# A nanobody against the acidic helix and neighbouring strands of a HicA toxin

A surface crowded with glutamates is an awkward thing to bind. Carboxylates are well solvated, and a partner that covers them must make up for the water it displaces. This site on a bacterial HicA family toxin, from a type II toxin-antitoxin system, combines a glutamate-rich helical face with strands bearing lysines, and has a little hydrophobic surface between them. The binder is a nanobody (VHH). All structures and outcomes described here come from computation, and none has been measured.

Target sequence: MGRRRIWKPRQVIRALRRLGFTQDRKRGKGDHIWFYKQVICLGSEKHTITTMIDPGVDDIPHSTMGYILDALALDDERFYKAYKGKYTEEMYEEYLLTVPKKRLLPPAMRR

Starting nanobody: QVQLVESGGGLVQPGRSLRLSCAASGYTVSSGIMAWYRQAPGKQRELVASILRSGVTTYADSVKGRFTISRDNGKNTVYLQMNSLKPEDTAVYYCNVVDRDYWGQGTQVTVSS

Predicted starting complex, target first:
């Protein structure tokens, strides 16, 4: 009976920062905020995860939230736990050791 | 300013051991993911070992069982213990702060008869 979770930009930003993402705002470019995190993934490979959000929307569209979660290799429940401080940066880093680098690439580059 | 200083490299015979040290200043080694990379002549730099902030370690297949990454938080230093060295381990070894992409200048390890 419950509705799907609605994410606000402020909540996503808080979850990202709690997972250890760094904000990178490029001057003179779009009105989106960029985040990145350098990680070690399956096979002891280094990778940089990137994602972006539009801080000007009231609610993040469900499709956009799907793209954010896909880039992070997370589901909504774990990302919400990160927002609440229950799924930590350390837990995320250890989880990523099980994730292939290919899975973390943008969909167009997963070939 | 972050500074990483590698030491402990040298010329050794196959089968011998070396211990590399990476002393950090301006950065706390337990506050992020620390890694050792190596680069042999004509080859791309490759990840050798990493240690997460939790203390969990990872290794490249080529060094697993022979190399051990560790850190001493009191000395703010990361180590690479390299046992059973092979000529294929010949490279410049670099210490790296993964999430900040900070690098040291490297230390040469040469394994040769």
């Amino acid at each position: 009976m419950g509705r799907r979770r609605i994410w606000k930009p402020r909540q996503v930003i808080r979850a990202l920062r709690r997972l250890g993402f760094t904000q990178d705002r490029k001057r003179g470019k779009g009105d989106h905020i960029w985040f990145y995190k350098q990680v070690i993934c399956l096979g002891s490979e280094k990778h940089t995860i990137t994602t972006m959000i539009d801080p000007g929307v009231d609610d993040i569209p469900h499709s956009t939230m799907g793209y954010i979660l896909d880039a992070l290799a997370l589901d909504d429940e774990r990302f919400y736990k990160a927002y609440k401080g229950k799924y930590t940066e350390e837990m995320y880093e250890e989880y990523l050791l099980t994730v292939p680098k290919k899975r973390l690439l943008p969909p167009a580059m997963r070939r | 300013q972050v500074q990483l200083v590698e030491s402990g490299g040298g010329l050794v015979q196959p089968g011998r051991s070396l211990r590399l040290s990476c002393a950090a200043s301006g950065y706390t080694v337990s506050s992020g993911i620390m890694a050792w990379y190596r680069q042999a002549p004509g080859k791309q730099r490759e990840l050798v070992a990493s240690i997460l902030r939790s203390g969990v370690t990872t290794y490249a297949d080529s060094v697993k069982g022979r190399f051990t990454i560790s850190r001493d938080n009191g000395k703010n230093t990361v180590y690479l213990q390299m046992n059973s060295l092979k000529p294929e381990d010949t490279a410049v070894y670099y210490c790296n702060v993964v999430d900040r992409d900070y690098w040291g200048q490297g230390t040469q390890v040469t394994v040769s008869s």

Residues are numbered sequentially along each chain, without an antibody numbering scheme. In the starting model, the nanobody's CDR2 lies against the target's Glu89, Glu90, Glu93, Glu94 and Leu97, while CDR3 meets its Gln38, Ile40 and Lys46. Every substitution is in the nanobody, and each variant is built on and compared with the incumbent, the best design so far.

## The helical face and its flanks

L52Y is expected to reduce affinity sharply. Leu52 in CDR2 rests against the target's Glu93, Glu94 and Leu97, a good setting for an aliphatic side chain because glutamate has a nonpolar stem. With tyrosine there is no reliable model of the complex, perhaps because the ring cannot fit against the helix.

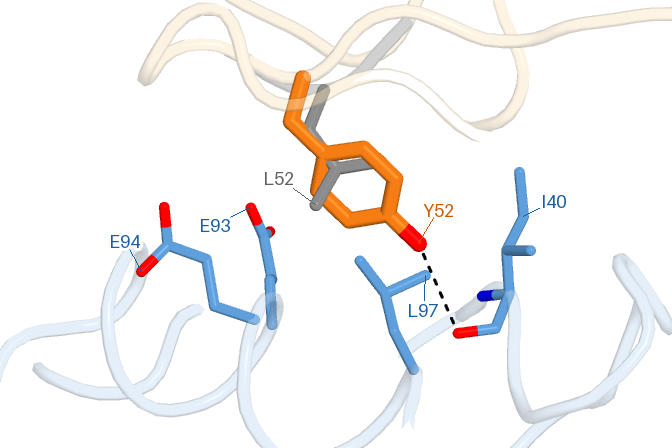
L52Y beside the target's Ile40, Glu93, Glu94 and Leu97, with the old side chain gray, the new one orange and target residues blue. Only one of the repeated predictions is pictured each time, with dashes for its possible hydrogen bonds; the text counts only contacts that most of the models share.

With Y59F and D101E together, predicted binding is essentially unchanged. Position 59 in CDR2 only grazes the target's Ser44, with or without its hydroxyl. In CDR3, the longer Glu101 keeps the salt bridge that Asp101 makes to the target's Lys46. The starting design remains the incumbent.

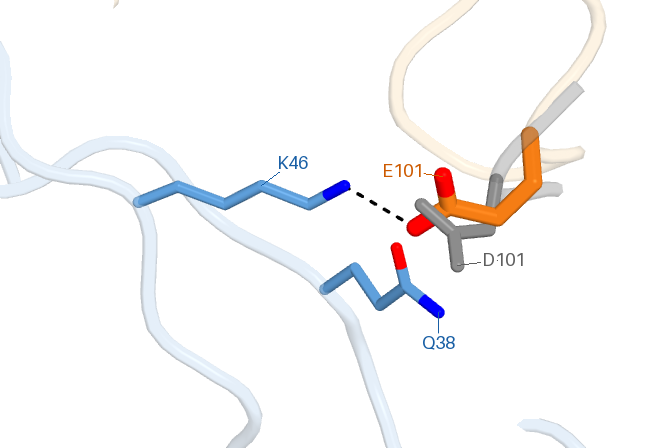
D101E with the target's Gln38 and Lys46.

I33R is expected to hurt badly. Ile33 in CDR1 spans the target's Ile40 and Glu93, touching both strand and helix. Arginine might seem a natural partner for that glutamate, but the variant finds no convincing pose. Its length, or its charge so near the target's Lys37, may be the difficulty.

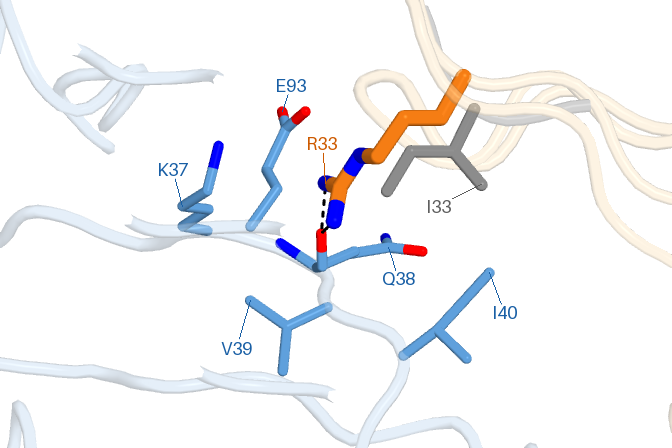
I33R among the target's Lys37, Gln38, Val39, Ile40 and Glu93.

For L52D, predicted binding is greatly reduced. The leucine's packing on the helix gives way to an uncertain placement of the whole nanobody. Aspartate would remove hydrophobic surface and bring a carboxylate up to the target's Glu93 and Glu94, so both desolvation and repulsion are plausible costs.

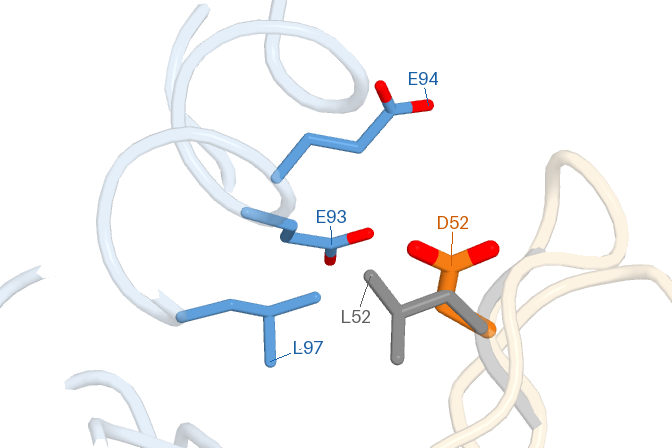
L52D laid onto the incumbent's pose, with the target's Glu93, Glu94 and Leu97.

Combining T58V with Y59T leaves predicted binding about where it was. Thr58 in CDR2 hydrogen-bonds to the target's Ser44 and leans on its Leu97. Valine has nearly the same shape and touches both, but cannot make the bond, which therefore looks dispensable. Thr59 stays as peripheral as the tyrosine, and neither substitution is kept.

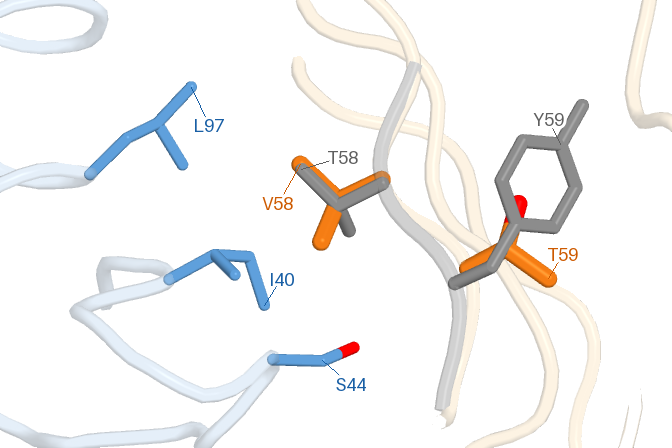
T58V and Y59T near the target's Ile40, Ser44 and Leu97.

## CDR1, between strand and helix

I33N makes no appreciable difference to predicted binding. Asparagine trades the isoleucine's packing on the target's Ile40 and Glu93 for a hydrogen bond to Glu93. Nearby, the nanobody's Leu52 loses its packing on Glu94, and Arg53 its packing on Glu89. The polar gain seems to offset these losses, and the incumbent keeps Ile33.

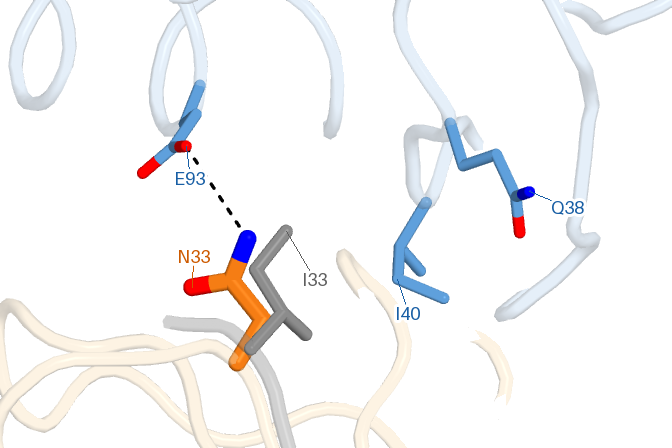
I33N with the target's Gln38, Ile40 and Glu93.

I33F is expected to reduce affinity. Phenylalanine touches the same target residues as isoleucine, Ile40 and Glu93, but elsewhere the nanobody's Thr58 loses its bond to Ser44 and Asp101 comes against Gln38. That bond alone is an unlikely explanation, given the valine variant. With arginine also disfavored and asparagine tolerated, size may matter more than polarity at position 33.

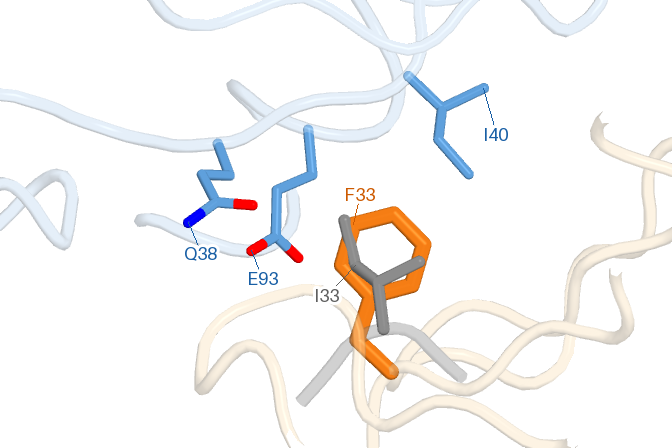
I33F with the target's Gln38, Ile40 and Glu93.

## The CDR2 tip and the patch around the target's Ile40

The pair R53Y and Y59K is expected to hurt severely. Arg53 in CDR2 forms salt bridges to the target's Glu89 and Glu93 and lies against Glu90, although the like-charged Lys37 is close. Tyrosine cannot supply that charge, and no dependable pose remains. Losing arginine is the likelier cause, since Tyr59 hardly meets the target, but this variant cannot separate the two.

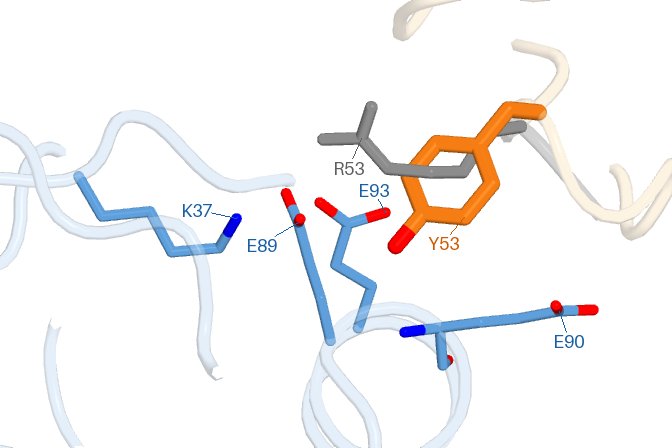
R53Y among the target's Lys37, Glu89, Glu90 and Glu93.

Predicted binding is reduced with T58I. Isoleucine keeps the threonine's contact with the target's Leu97, gives up the bond to Ser44 and reaches Ile40, while the nanobody's Ile33 loses its hold on Ile40. Since valine is tolerated, the extra carbon may be crowding a neighbour off the same small patch.

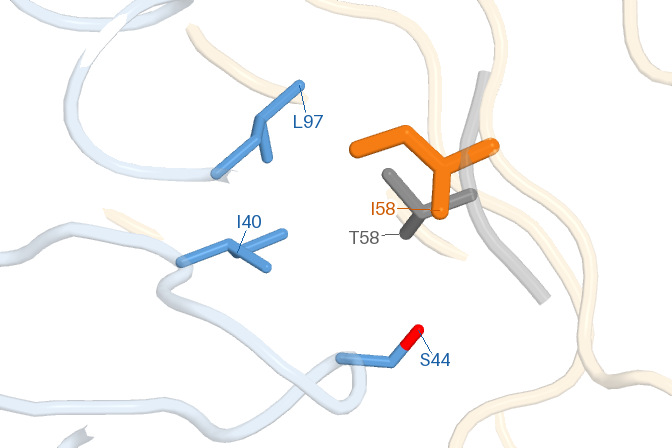
T58I with the target's Ile40, Ser44 and Leu97.

S50L is likewise expected to hurt. Ser50 in CDR2 just brushes the target's Ile40, and leucine packs firmly on it. However, the nanobody's Leu52 no longer packs on Glu93, nor Val98 on Gln38. The added bulk seems to act as a wedge, making one contact at the expense of others.

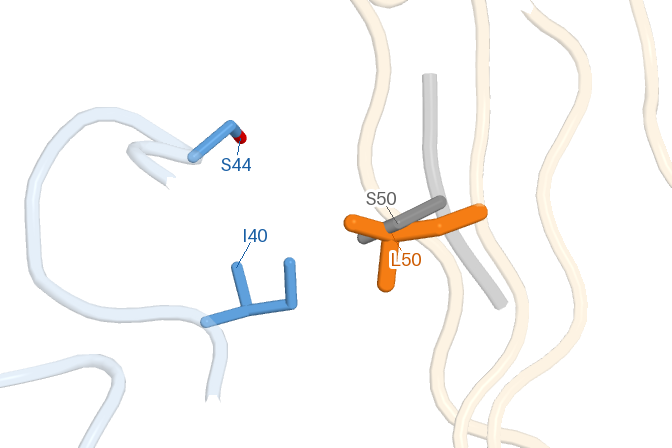
S50L with the target's Ile40 and Ser44.

R53E is expected to reduce affinity drastically. A carboxylate replaces the guanidinium that pairs with the target's Glu89 and Glu93, and the complex can no longer be modelled with confidence. Repulsion from the glutamates presumably outweighs any attraction to the target's Lys37.

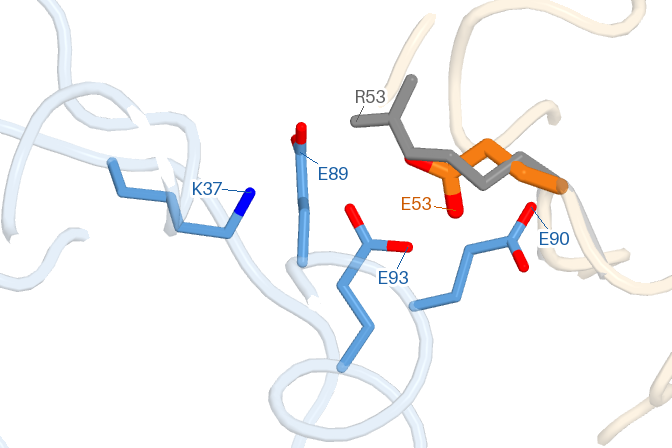
R53E laid onto the incumbent's pose, with the target's Lys37, Glu89, Glu90 and Glu93.

With T58Y, predicted binding is much reduced. Threonine fits between the target's Ser44 and Leu97, whereas tyrosine yields no credible arrangement. Valine, isoleucine and tyrosine fare progressively worse as they grow, which points to limited room at position 58.

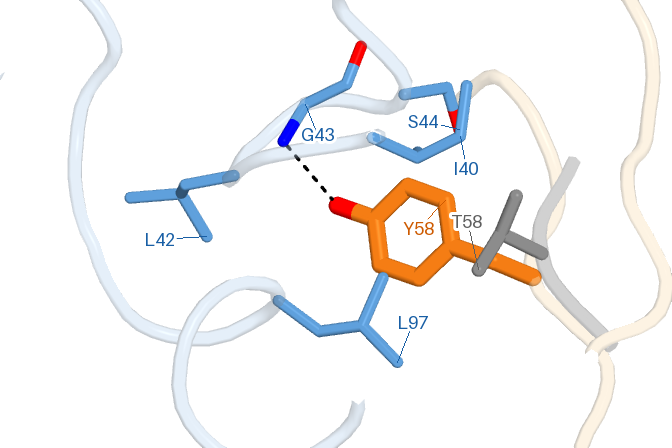
T58Y near the target's Ile40, Leu42, Gly43, Ser44 and Leu97.

Together, R53N and T58F are expected to hurt greatly. Asparagine is short and neutral, so it cannot reproduce the salt bridges to the target's Glu89 and Glu93, and phenylalanine puts another ring where threonine meets Ser44 and Leu97. Either could account for the lack of a well-defined pose.

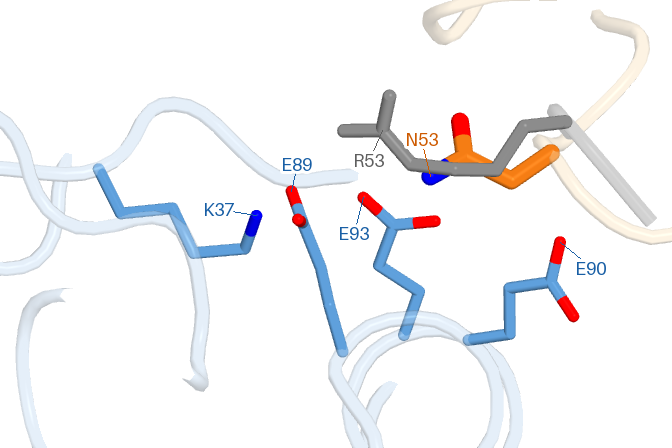
R53N laid onto the incumbent's pose, with the target's Lys37, Glu89, Glu90 and Glu93.

S54P with V98G is expected to reduce affinity steeply. Ser54 in CDR2 hydrogen-bonds to the target's Glu94, and Val98 in CDR3 sits on its Gln38, Ile40 and Lys46. Proline removes the donor and constrains the loop, while glycine removes the packing side chain. The pose becomes uncertain, and the blame cannot be divided.

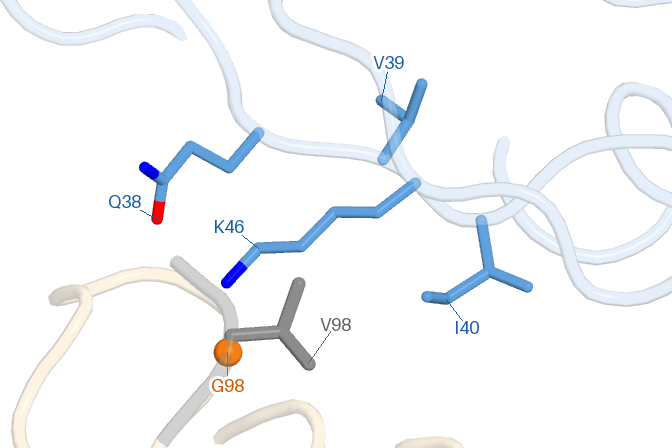
V98G with the target's Gln38, Val39, Ile40 and Lys46.

## CDR2 and CDR3 around the glutamates

T58A with D99E is expected to enhance affinity, and this variant becomes the incumbent. Alanine gives up the threonine's bond to the target's Ser44 and only skims Ile40, Ser44 and Leu97, while the nanobody's Ser50 now packs on Ile40. In CDR3, Asp99 had grazed the target's Gln38, whereas Glu99 approaches Glu89 and Glu93, which should be unfavorable. The contacts do not readily explain the gain. Relief of crowding at position 58 is plausible, but neither substitution is tested alone.

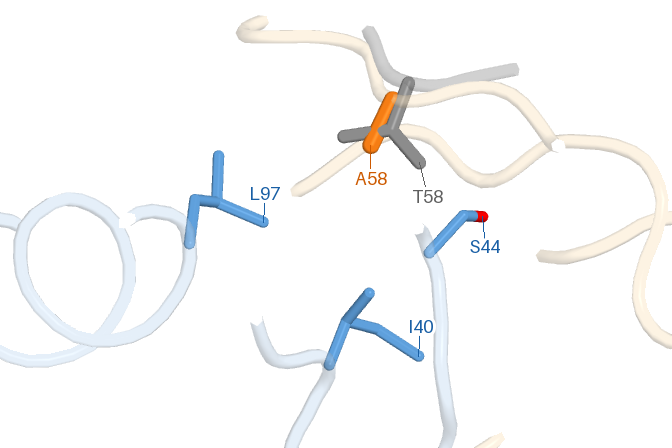
T58A with the target's Ile40, Ser44 and Leu97.

Predicted binding is improved by S54R, which joins Ala58 and Glu99 in the incumbent. Serine lies against the target's Glu90 and hydrogen-bonds to Glu94. Arginine keeps the first contact and turns the second into a salt bridge. The nanobody's Ser50 stops packing on Ile40 and Arg53 on Glu89, though Arg53 retains its salt bridges. A second cation on this acidic helix apparently more than covers those losses.

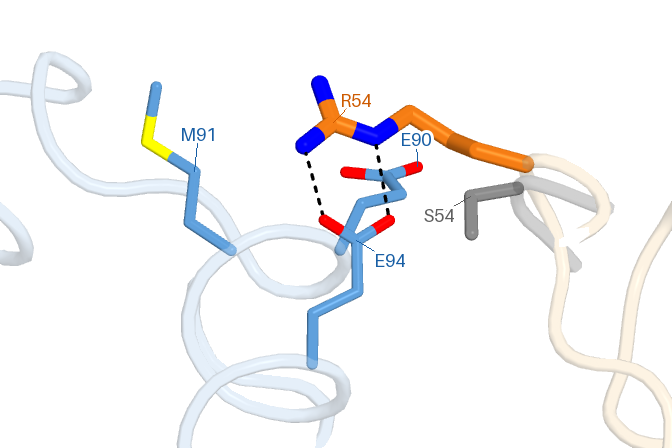
S54R with the target's Glu90, Met91 and Glu94.

The combination of S50Y and E99H is expected to hurt considerably. Histidine would remove the like-charge encounter between Glu99 and the target's Glu89 and Glu93, yet no trustworthy pose emerges. Tyrosine replaces a serine that lightly touches the target's Ile40 and Ser44, where even leucine is disfavored. Crowding is thus a reasonable suspicion, although histidine may contribute.

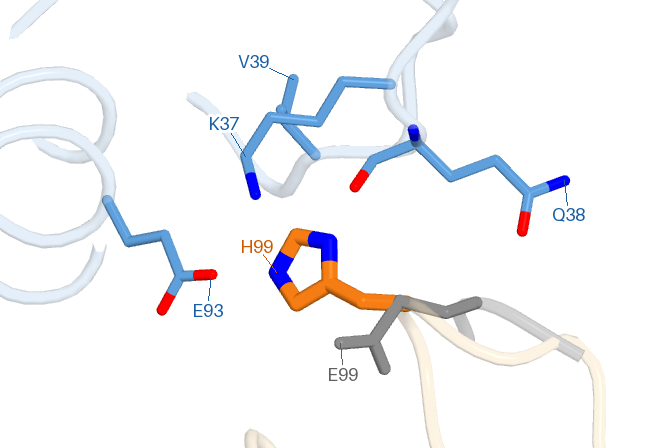
E99H near the target's Lys37, Gln38, Val39 and Glu93.

For L52W with D101L, predicted binding is heavily reduced and the nanobody has no settled placement. Asp101 makes no lasting target contact in this incumbent, whereas Leu52 still lies on the target's Glu93, Glu94 and Leu97. The large indole is the more probable cause, in keeping with tyrosine at this position, though it is not isolated.

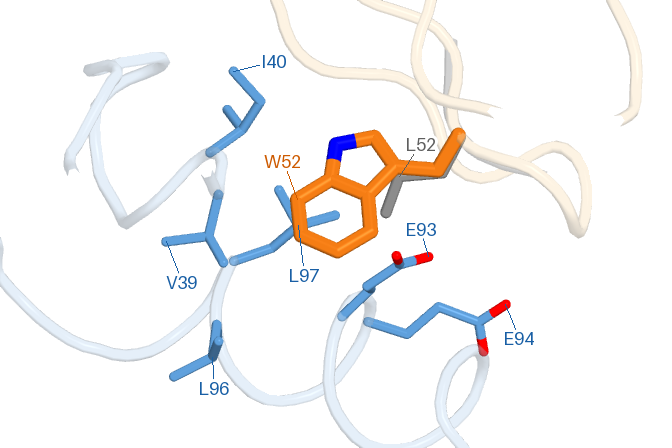
L52W laid onto the incumbent's pose, with the target's Val39, Ile40, Glu93, Glu94, Leu96 and Leu97.

R53K together with R54N is expected to reduce affinity substantially. Lys53 keeps the salt bridge to the target's Glu89 but loses the one to Glu93, along with the packing on Glu90 and Glu93. Asn54 no longer rests on Glu90 and offers Glu94 only a neutral hydrogen bond. Arginine's broad guanidinium may span carboxylates better than lysine can, but the simultaneous loss of charge at position 54 could matter as much.

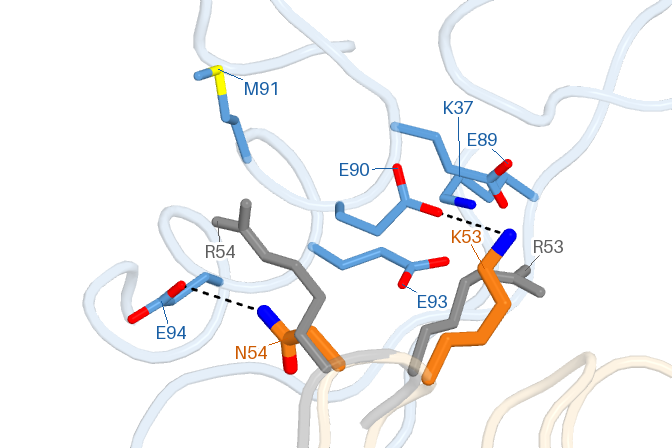
R53K and R54N with the target's Lys37, Glu89, Glu90, Met91, Glu93 and Glu94.

## The resulting complex

The best design carries S54R, T58A and D99E. Its predicted binding is greatly improved over the start, although the modelled interface is only moderately certain.

Final nanobody: QVQLVESGGGLVQPGRSLRLSCAASGYTVSSGIMAWYRQAPGKQRELVASILRRGVTAYADSVKGRFTISRDNGKNTVYLQMNSLKPEDTAVYYCNVVERDYWGQGTQVTVSS

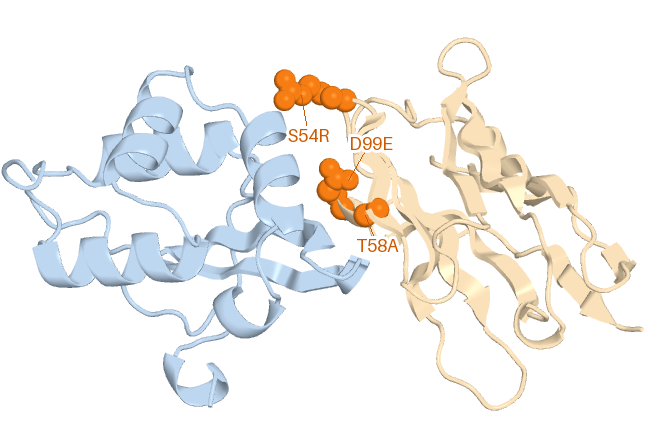
The whole complex, with the target pale blue, the nanobody pale orange and side chains that differ from the start as orange spheres.

## What this target wants from a binder

The predictions favor positive charge at the CDR2 tip, with Arg53 pairing with the target's Glu89 and Glu93, and Arg54 with Glu94. Beside them, they favor a medium-sized aliphatic residue, Leu52, against the target's Glu93, Glu94 and Leu97. The nanobody's Val56 adds packing on Glu94, while Val98 and the framework's Leu47 cover Ile40, though none of these three is varied alone.

Around that patch, compact side chains are preferred: isoleucine or asparagine at position 33, serine at 50 and alanine at 58, the last supported only in company with Glu99. Positions 59 and 101 appear less demanding. The predictions argue against acids at 52 or 53, arginine at 33, and aromatic or enlarged side chains at 33, 50, 52 and 58, where a new contact can come at the cost of existing ones.